A nanobody against a Nitrospira nucleotidyltransferase domain

How does a binder hold a surface that is oily in one place and charged in the next? The site on this nucleotidyltransferase domain-containing protein, from an unclassified Nitrospira, mixes hydrophobic side chains with acids and bases across helices and strands. Covering it means displacing water, and polar groups that lose their water need other partners.

The target sequence: MATPVTTTVDRARLTAIADRLRRDYGAARIILFGSAARDMVTAHSDIDLLVIAETRERFYERAASVLRTVRELSYGLPLAPIVLTAKELQARLDRGDQFMAEVVGTGVDL

The starting nanobody: QVQLQESGGGLVQAGGSLRLSCAASGSSISDYAAGWYRQAPGKQREFVAISAGEIILYAGSVKGRFTISRDNAKNTVYLQMNSLEPEDTAVYYCNVNRNFQQYWGQGTQVTVSA

A model of the two together, with the target as the first chain:
């Protein structure tokens, strides 16, 4: 019989990751959302991050760049970054993207 | 530790303007994401505007009518609200946050009459 595993979010580690992203990726804002933001992480949960940064990378390349930037700090964490520029995020908000509005409005800033 | 105090709310007719201020004390908020949120009776609190570094974001419902700004020398965040509509009626809250730390003001009531 398997017992559900509830894992407390490692805040110090996530803060260090956010500091590295601000320094080395140029992130202006990093928002934790999803189950980790609600402190309801299970063994199978991703650690969802919205990273707002000015980047010239194509959308599908950005997650890998973020993960490389924080590799030494994030080893073993199931990080799931979404990277948007401020302009891209505002465009989604303008079109009524309720998911992004919820992330921005209720997510936890790192 | 940061303490926030909002001011500038009140009663205004539709089409009018108000300027909200949020004065921070205790520590500088220049490195914090600062924002305005609002909560109408019976509704969940919703984001209105956020300023973080060079990034400024608005809820779609207020973009073009509201302007967030900050004066780091005065440790203060502002919300200029133009073209107010009855649907903007709410308690407006100032918030700053960074590194899992959040601070909220007590709110200021904005009421927009038809």
């Amino acid at each position: 019989m398997a017992t559900p595993v509830t894992t407390t979010v490692d805040r110090a580690r996530l803060t260090a990751i956010a500091d590295r992203l601000r320094r080395d990726y140029g992130a202006a804002r990093i928002i934790l959302f999803g189950s980790a933001a609600r402190d309801m992480v299970t063994a199978h949960s991703d650690i969802d991050l919205l990273v707002i940064a000015e980047t010239r990378e194509r959308f599908y390349e950005r997650a890998a760049s973020v993960l490389r930037t924080v590799r030494e700090l994030s080893y073993g964490l199931p990080l799931a970054p979404i990277v948007l520029t401020a302009k891209e995020l505002q465009a989604r908000l303008d079109r009524g993207d309720q998911f992004m509005a919820e992330v921005v409005g209720t997510g936890v800033d790192l | 530790q940061v303490q926030l105090q909002e001011s500038g709310g009140g009663l205004v007719q539709a089409g009018g303007s108000l300027r909200l201020s949020c004065a921070a004390s205790g520590s500088s908020i220049s490195d914090y994401a600062a924002g305005w949120y609002r909560q109408a009776p019976g509704k969940q609190r919703e984001f209105v505007a956020i300023s973080a570094g060079e990034i400024i974001l608005y809820a779609g419902s207020v973009k073009g009518r509201f302007t967030i700004s900050r004066d780091n020398a005065k440790n203060t965040v502002y919300l200029q609200m133009n073209s107010l509509e009855p649907e903007d009626t709410a308690v407006y809250y100032c918030n700053v946050n960074r590194n899992f730390q959040q601070y909220w003001g007590q709110g200021t009531q904005v009421t927009v009459s038809a």

Every structure and outcome here is a computer prediction, and none is a measurement. Residues are numbered sequentially along each chain, without an antibody numbering scheme. Each variant is built on the best design so far, the template. Substitutions are always in the binder, and the residues they contact belong to the target.

We begin in CDR2, where Ile50 rests against the target's Arg29 and Val104. Is Ile50 to Asp expected to increase affinity? Yes, an increase is expected, and this variant becomes the template. Asp50 gives up Val104 and forms a salt bridge with Arg29, while the binder's Ala33 comes against the target's Asp109. A few contacts elsewhere lapse, but pairing the arginine's charge probably outweighs them.

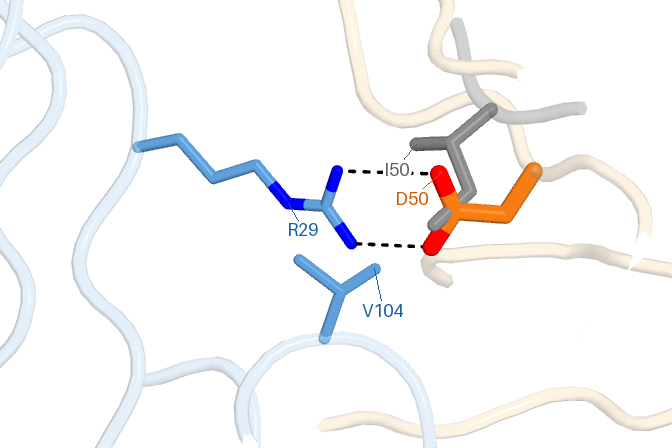
Ile50 to Asp beside Arg29 and Val104, with the old side chain gray, the new one orange and the target's residues blue. Dashes in these pictures mark polar contacts in a single prediction; the description keeps to bonds found in a majority of the models.

Now take Asp50 to Glu together with Ile56 to Leu. Asp50 holds the bridge to Arg29, and Ile56 only grazes the target's Gln90. Where does this variant land relative to the template? Far below it, in the prediction. Leu56 grazes Gln90 as before. Glu50 keeps the bridge but also lies near the target's Asp109, so repulsion is a possible cause, though this pair alone cannot separate the substitutions.

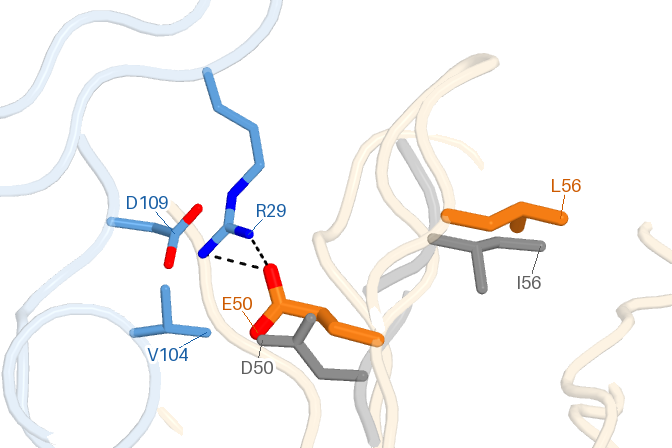
Asp50 to Glu and Ile56 to Leu, with the target's Arg29, Val104 and Asp109.

Tyr58 makes a backbone hydrogen bond with the target's Gln90, and Asn99, in CDR3, pairs backbone to backbone with Asp109. With Tyr58 to Trp and Asn99 to Glu, does the binder gain or lose affinity? It is predicted to lose. Both bonds persist, while the binder's Lys63 no longer leans on Gln90. A new acid beside Asp109 may be unwelcome, but the contacts do not settle the matter.

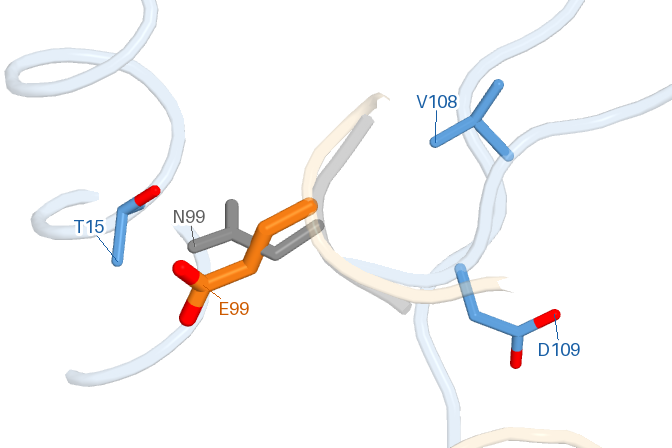
Asn99 to Glu, with the target's Thr15, Val108 and Asp109.

Suppose we return Asp50 to Ile and change Tyr58 to Ser, altering the partners of Arg29 and Gln90. Will the target be bound less tightly? Yes, less tightly, says the model. Ser58 preserves the bond to Gln90, and Ile50 again touches Arg29 and Val104, without a salt bridge. That loss agrees with our first comparison, although the serine may contribute too.

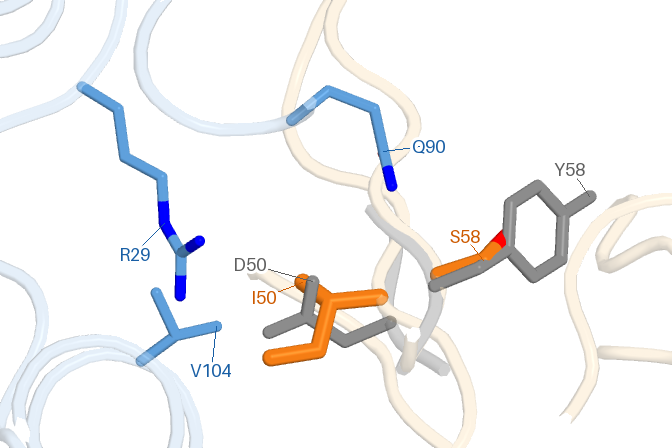
Asp50 to Ile and Tyr58 to Ser, with the target's Arg29, Gln90 and Val104.

Asn97 hydrogen-bonds to the backbone of the target's Gly107, and Phe100 nestles among Arg11, Leu32, Val108 and Leu110. Does binding survive Asn97 to Arg and Phe100 to Leu intact? No, it is predicted to weaken. Arg97 trades the Gly107 bond for a salt bridge with Asp109 and approaches the like-charged Arg29. Leu100 gains a backbone bond to Asp109 but misses Leu32. Either the lost hydrogen bond or the less completely filled hydrophobic patch could be responsible.

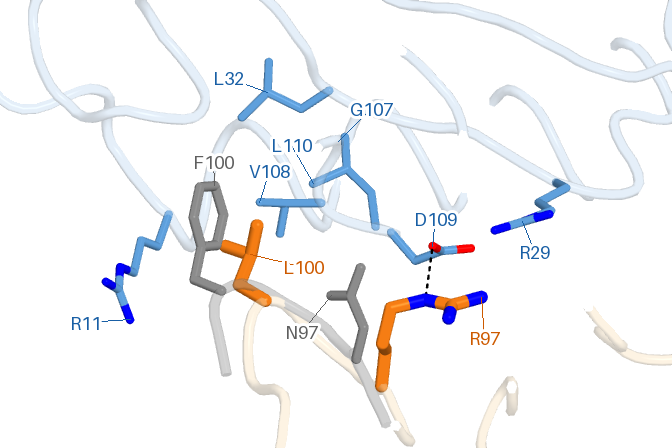
Phe100 to Leu and Asn97 to Arg, with target residues including Arg29, Leu32, Gly107 and Asp109.

Consider Asn99 to Val by itself, at the residue whose backbone pairs with Asp109. Does binding drop? Yes, the computed binding drops. Val99 keeps the backbone bond and adds nothing new, so the contacts leave this result unexplained.

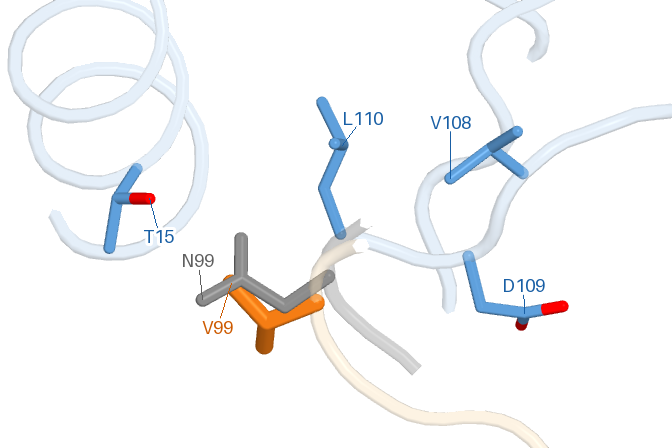
Asn99 to Val, with the target's Thr15, Val108, Asp109 and Leu110.

The next variant combines Ile55 to Phe, Tyr58 to Lys, Asn99 to Asp and Phe100 to Tyr. Ile55 lies against the target's Ala28, Arg29 and Ile52, while the others hold Gln90, Asp109 and the patch around Leu32, respectively. Is affinity expected to increase? No; a large decrease is expected. The model cannot place this binder reliably, so we have no contacts to read and no way to apportion blame.

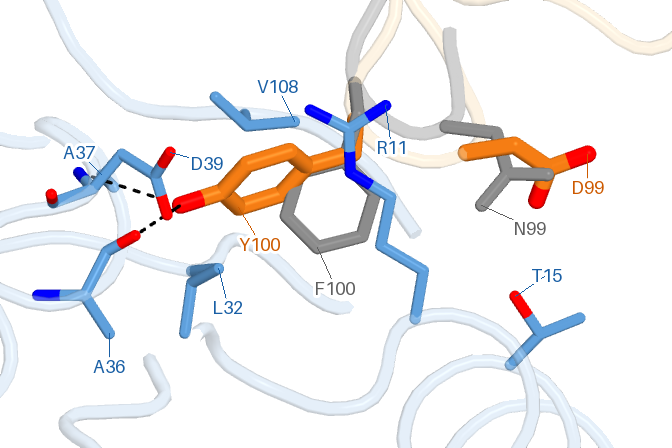
Phe100 to Tyr and Asn99 to Asp, with target residues including Arg11, Thr15, Leu32 and Val108.

What about Ile55 to Thr alone, at that contact with the target's Ala28, Arg29 and Ile52? Where does it land? Below the template in predicted affinity. Thr55 merely brushes Ala28 and Ala86. Threonine is branched like isoleucine but smaller and polar, and it probably buries too little of this largely hydrophobic spot.

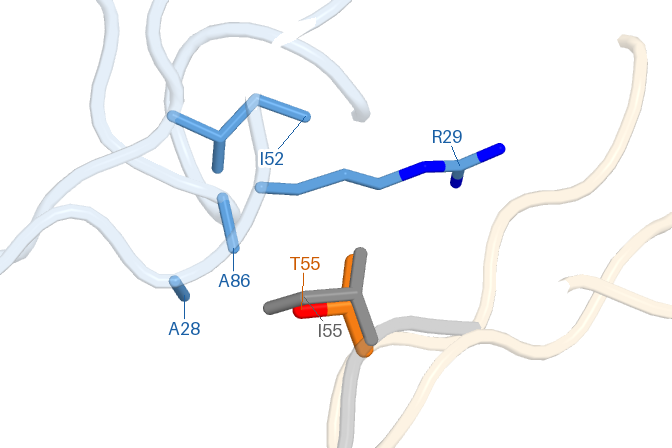
Ile55 to Thr, with the target's Ala28, Arg29, Ile52 and Ala86.

Now combine Tyr58 to Lys, Asn97 to Asp, Arg98 to Phe and Asn99 to Met. Arg98 only skims Asp109, whereas the others make the hydrogen bonds to Gln90, Gly107 and Asp109. Is affinity gained or lost? A great deal is lost in the prediction, and no trustworthy binding arrangement emerges. An acid at 97 might suit the neighborhood of Asp109 poorly, but nothing here isolates it.

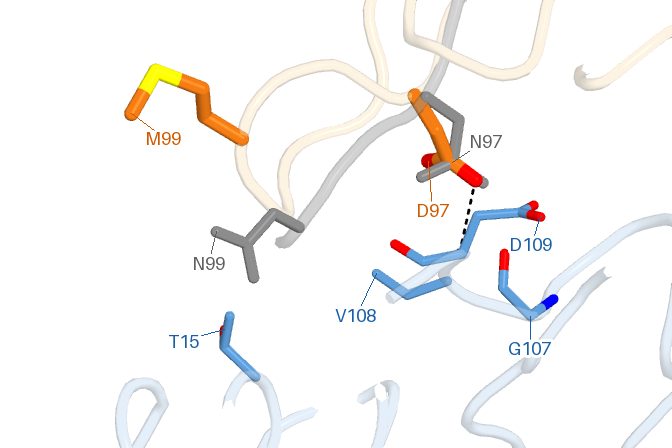
Asn97 to Asp and Asn99 to Met, with the target's Thr15, Gly107, Val108 and Asp109.

With Ile55 to Ala, a methyl group replaces the side chain that covers the target's Ala28, Arg29 and Ile52. Will the target be bound less tightly? Yes, much less tightly, by this calculation. Ala55 scarcely reaches Ala28 and Ile52. Elsewhere, the binder's Phe47 leaves Gly105 and its Arg98 nears the like-charged Arg22. Removing hydrophobic bulk seems to unsettle the wider interface.

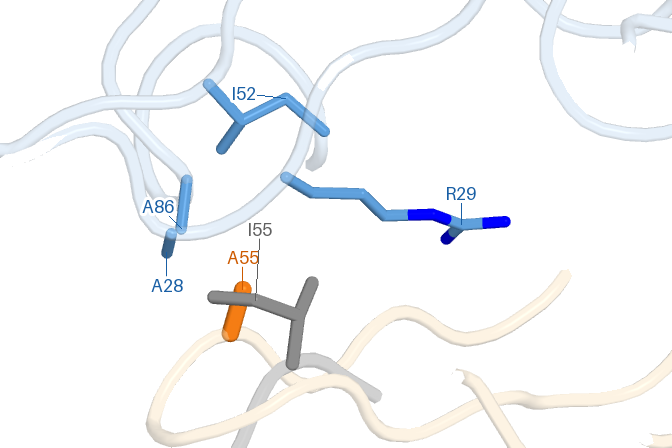
Ile55 to Ala, with the target's Ala28, Arg29, Ile52 and Ala86.

And does binding survive Ile55 to Tyr, which offers those same target residues an aromatic ring? No, it is predicted to weaken sharply. Tyr55 touches Ala86 and abandons isoleucine's partners. Taken with threonine and alanine, this suggests that the spot needs a particular aliphatic shape, which bulk alone cannot supply.

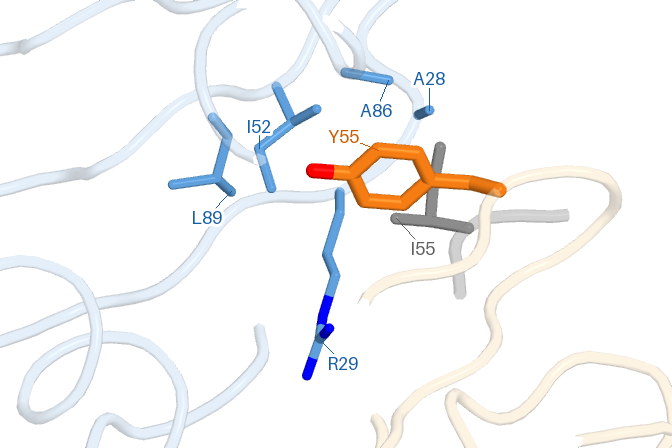
Ile55 to Tyr, with the target's Ala28, Arg29, Ile52, Ala86 and Leu89.

Take Asp50 to Glu on its own, lengthening the acid that pairs with Arg29. Does binding drop? Yes, the model has it dropping steeply. The bridge remains, but Glu50 again sits near Asp109, and the binder's Ala33 and Phe47 lose their contacts with Asp109 and Gly105. Glutamate therefore suffices for a large predicted loss without Leu56. Its extra methylene probably fits badly between the target's opposite charges.

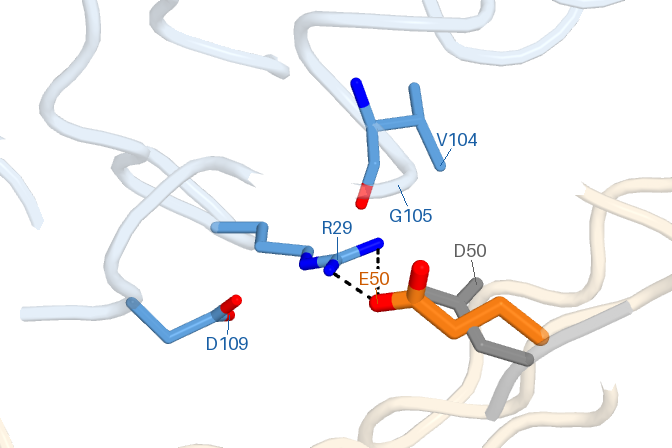
Asp50 to Glu, with the target's Arg29, Val104, Gly105 and Asp109.

Leu57 sits against the target's Leu89, Leu93 and Val104. Is Leu57 to Phe, paired with Asp50 to Glu at the Arg29 bridge, expected to increase affinity? No; a large decrease is expected, and the binder's placement becomes uncertain. Since glutamate alone is so costly, we learn only that phenylalanine does not rescue it.

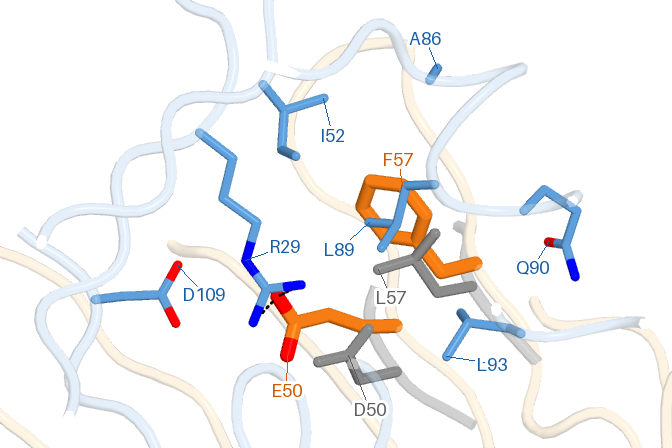
Leu57 to Phe and Asp50 to Glu, with target residues including Arg29, Leu89, Leu93 and Asp109.

Next comes Asn97 to Val alone, at the hydrogen bond to Gly107. Where does this variant land? Far below the template, with no dependable modelled complex. Valine's side chain cannot form hydrogen bonds, so a reasonable inference is that this position needs a polar group to satisfy the target's backbone.

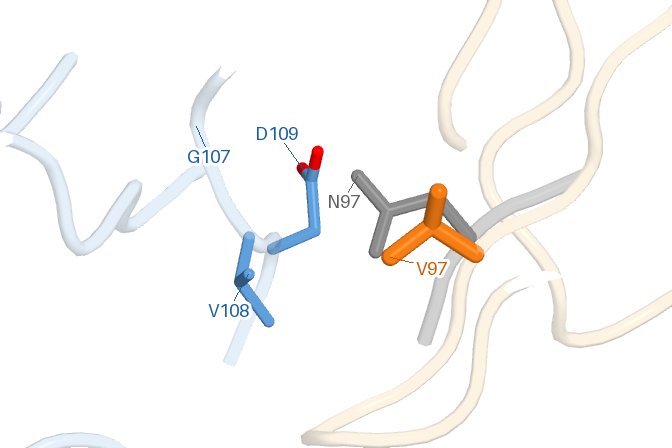
Asn97 to Val, with the target's Gly107, Val108 and Asp109.

Consider Ala52 to Asn, Tyr58 to Trp, Asn97 to Glu and Phe100 to Lys. The binder's Ala52 touches Arg29, and the others meet Gln90, Gly107 and the Leu32 patch. Does this variant gain or lose affinity? It is predicted to lose heavily, and its position on the target is unresolved. Charge in the hydrophobic patch and an acid near Asp109 are both plausible causes, neither proven.

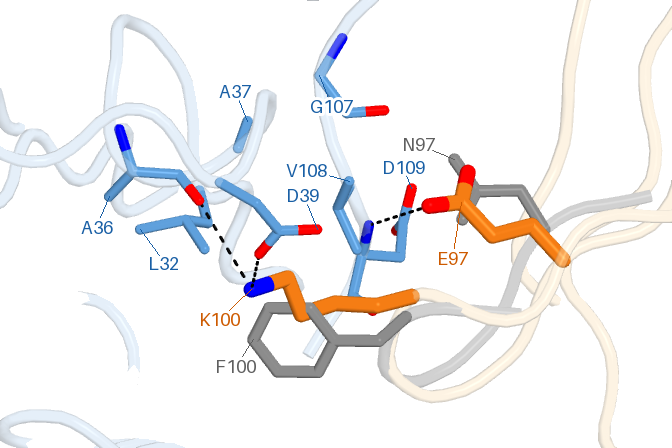
Phe100 to Lys and Asn97 to Glu, with target residues including Leu32, Gly107, Val108 and Asp109.

Now try Leu57 to Phe, Tyr58 to Phe, Arg98 to Pro and Phe100 to Ile. The old residues meet, in order, the target's surface around Leu93, Gln90, the fringe of Asp109 and the Leu32 patch. Will the target be bound less tightly? Yes, far less tightly in the model, which finds no convincing docked arrangement. Proline might distort CDR3 beside its backbone pairing, though any of these substitutions could contribute.

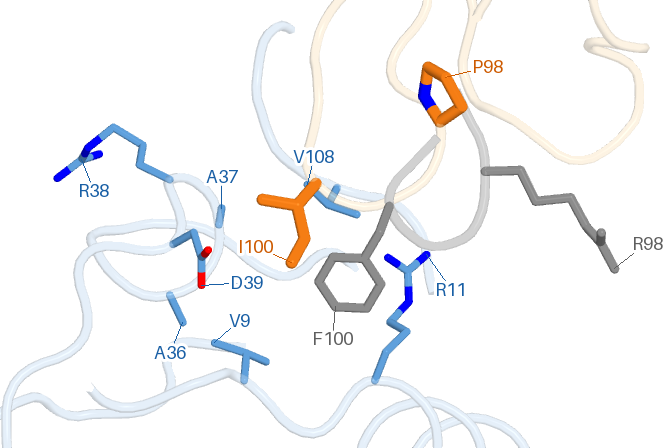
Phe100 to Ile and Arg98 to Pro, with target residues including Val9, Arg11 and Val108.

The binder's Ala52 touches Arg29, and Asn99 pairs with the backbone of Asp109. Does binding survive Ala52 to Leu and Asn99 to Leu intact? Yes, and it is predicted to improve, making this the template. Leu52 spans Arg29 and Asp109. Leu99 keeps the backbone bond and reaches the target's Leu110, as valine did not. Added burial probably helps, although the credit cannot be divided. Asp50 now lies near Asp109 too, so that proximity alone is unlikely to explain glutamate's cost.

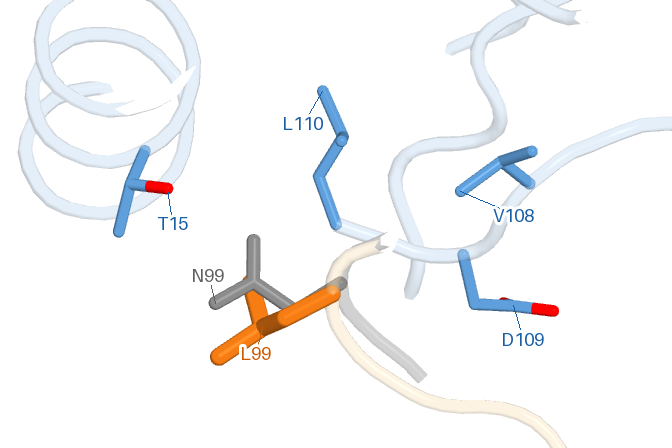
Asn99 to Leu, with the target's Thr15, Val108, Asp109 and Leu110.

On this template, take Asp31 to Thr, Leu52 to Lys, Asn97 to Lys and Gln102 to Arg. Asp31 and Gln102 have no lasting target contact, Leu52 covers Arg29 and Asp109, and Asn97 now bonds to the backbone of Asp109. Does binding drop? No, the predicted binding climbs, and these substitutions are kept.

Lys52 retains leucine's contacts, forms a salt bridge with Asp109 and hydrogen-bonds to the backbone of Leu110. Lys97 bonds to the backbone of Val104 and Gly107, and Arg102 to that of Gly105 and Gly107. Thr31 stays clear. These long hydrogen-bond donors plausibly satisfy exposed carbonyls well enough to offset Lys52 nearing Arg22 and Lys97 nearing Arg29, but none is tested separately.

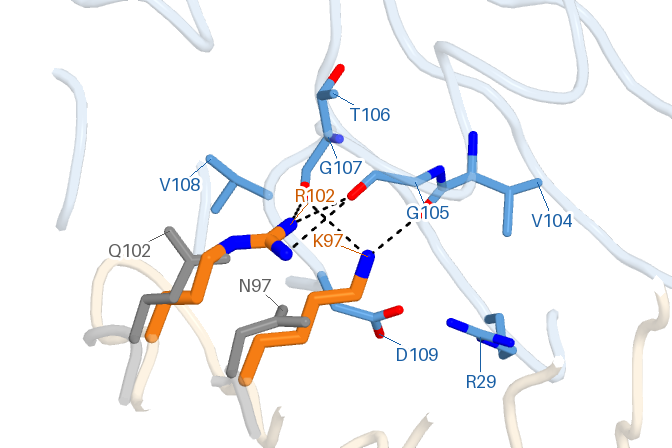
Asn97 to Lys and Gln102 to Arg, with target residues including Arg29, Val104, Gly105, Gly107 and Asp109.

That variant is the best overall, with a confidently modelled interface and much better predicted binding than the start. It carries Asp31 to Thr, Ile50 to Asp, Ala52 to Lys, Asn97 to Lys, Asn99 to Leu and Gln102 to Arg.

Its sequence: QVQLQESGGGLVQAGGSLRLSCAASGSSISTYAAGWYRQAPGKQREFVADSKGEIILYAGSVKGRFTISRDNAKNTVYLQMNSLEPEDTAVYYCNVKRLFQRYWGQGTQVTVSA

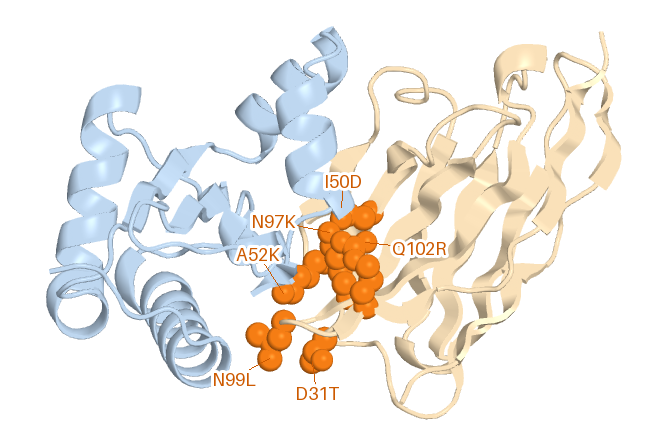
The final complex, with the target pale blue, the binder pale orange and the side chains that differ from the start as orange spheres.

So what does this target want? The predictions favor a short acid at binder position 50 for the target's Arg29, isoleucine at 55 beside Ala28, and a hydrogen-bond donor at 97 for the backbone around Gly107. As parts of combined changes, they also favor Lys52 against Asp109, Arg102 against the backbone of Gly105 and Gly107, and Leu99 against Leu110.

The best design also retains Phe100 in the Leu32 patch, Leu57 and Phe47 on the hydrophobic helical surface, Tyr58 at Gln90 and Lys63 paired with Asp94, although no single substitution tests them. The predictions advise against glutamate at 50, threonine, alanine or tyrosine at 55, and valine at 97 or 99. Acids at 97 and 99 appear only in combinations that fare worse, which is weaker evidence, but still a reason for caution beside the target's Asp109.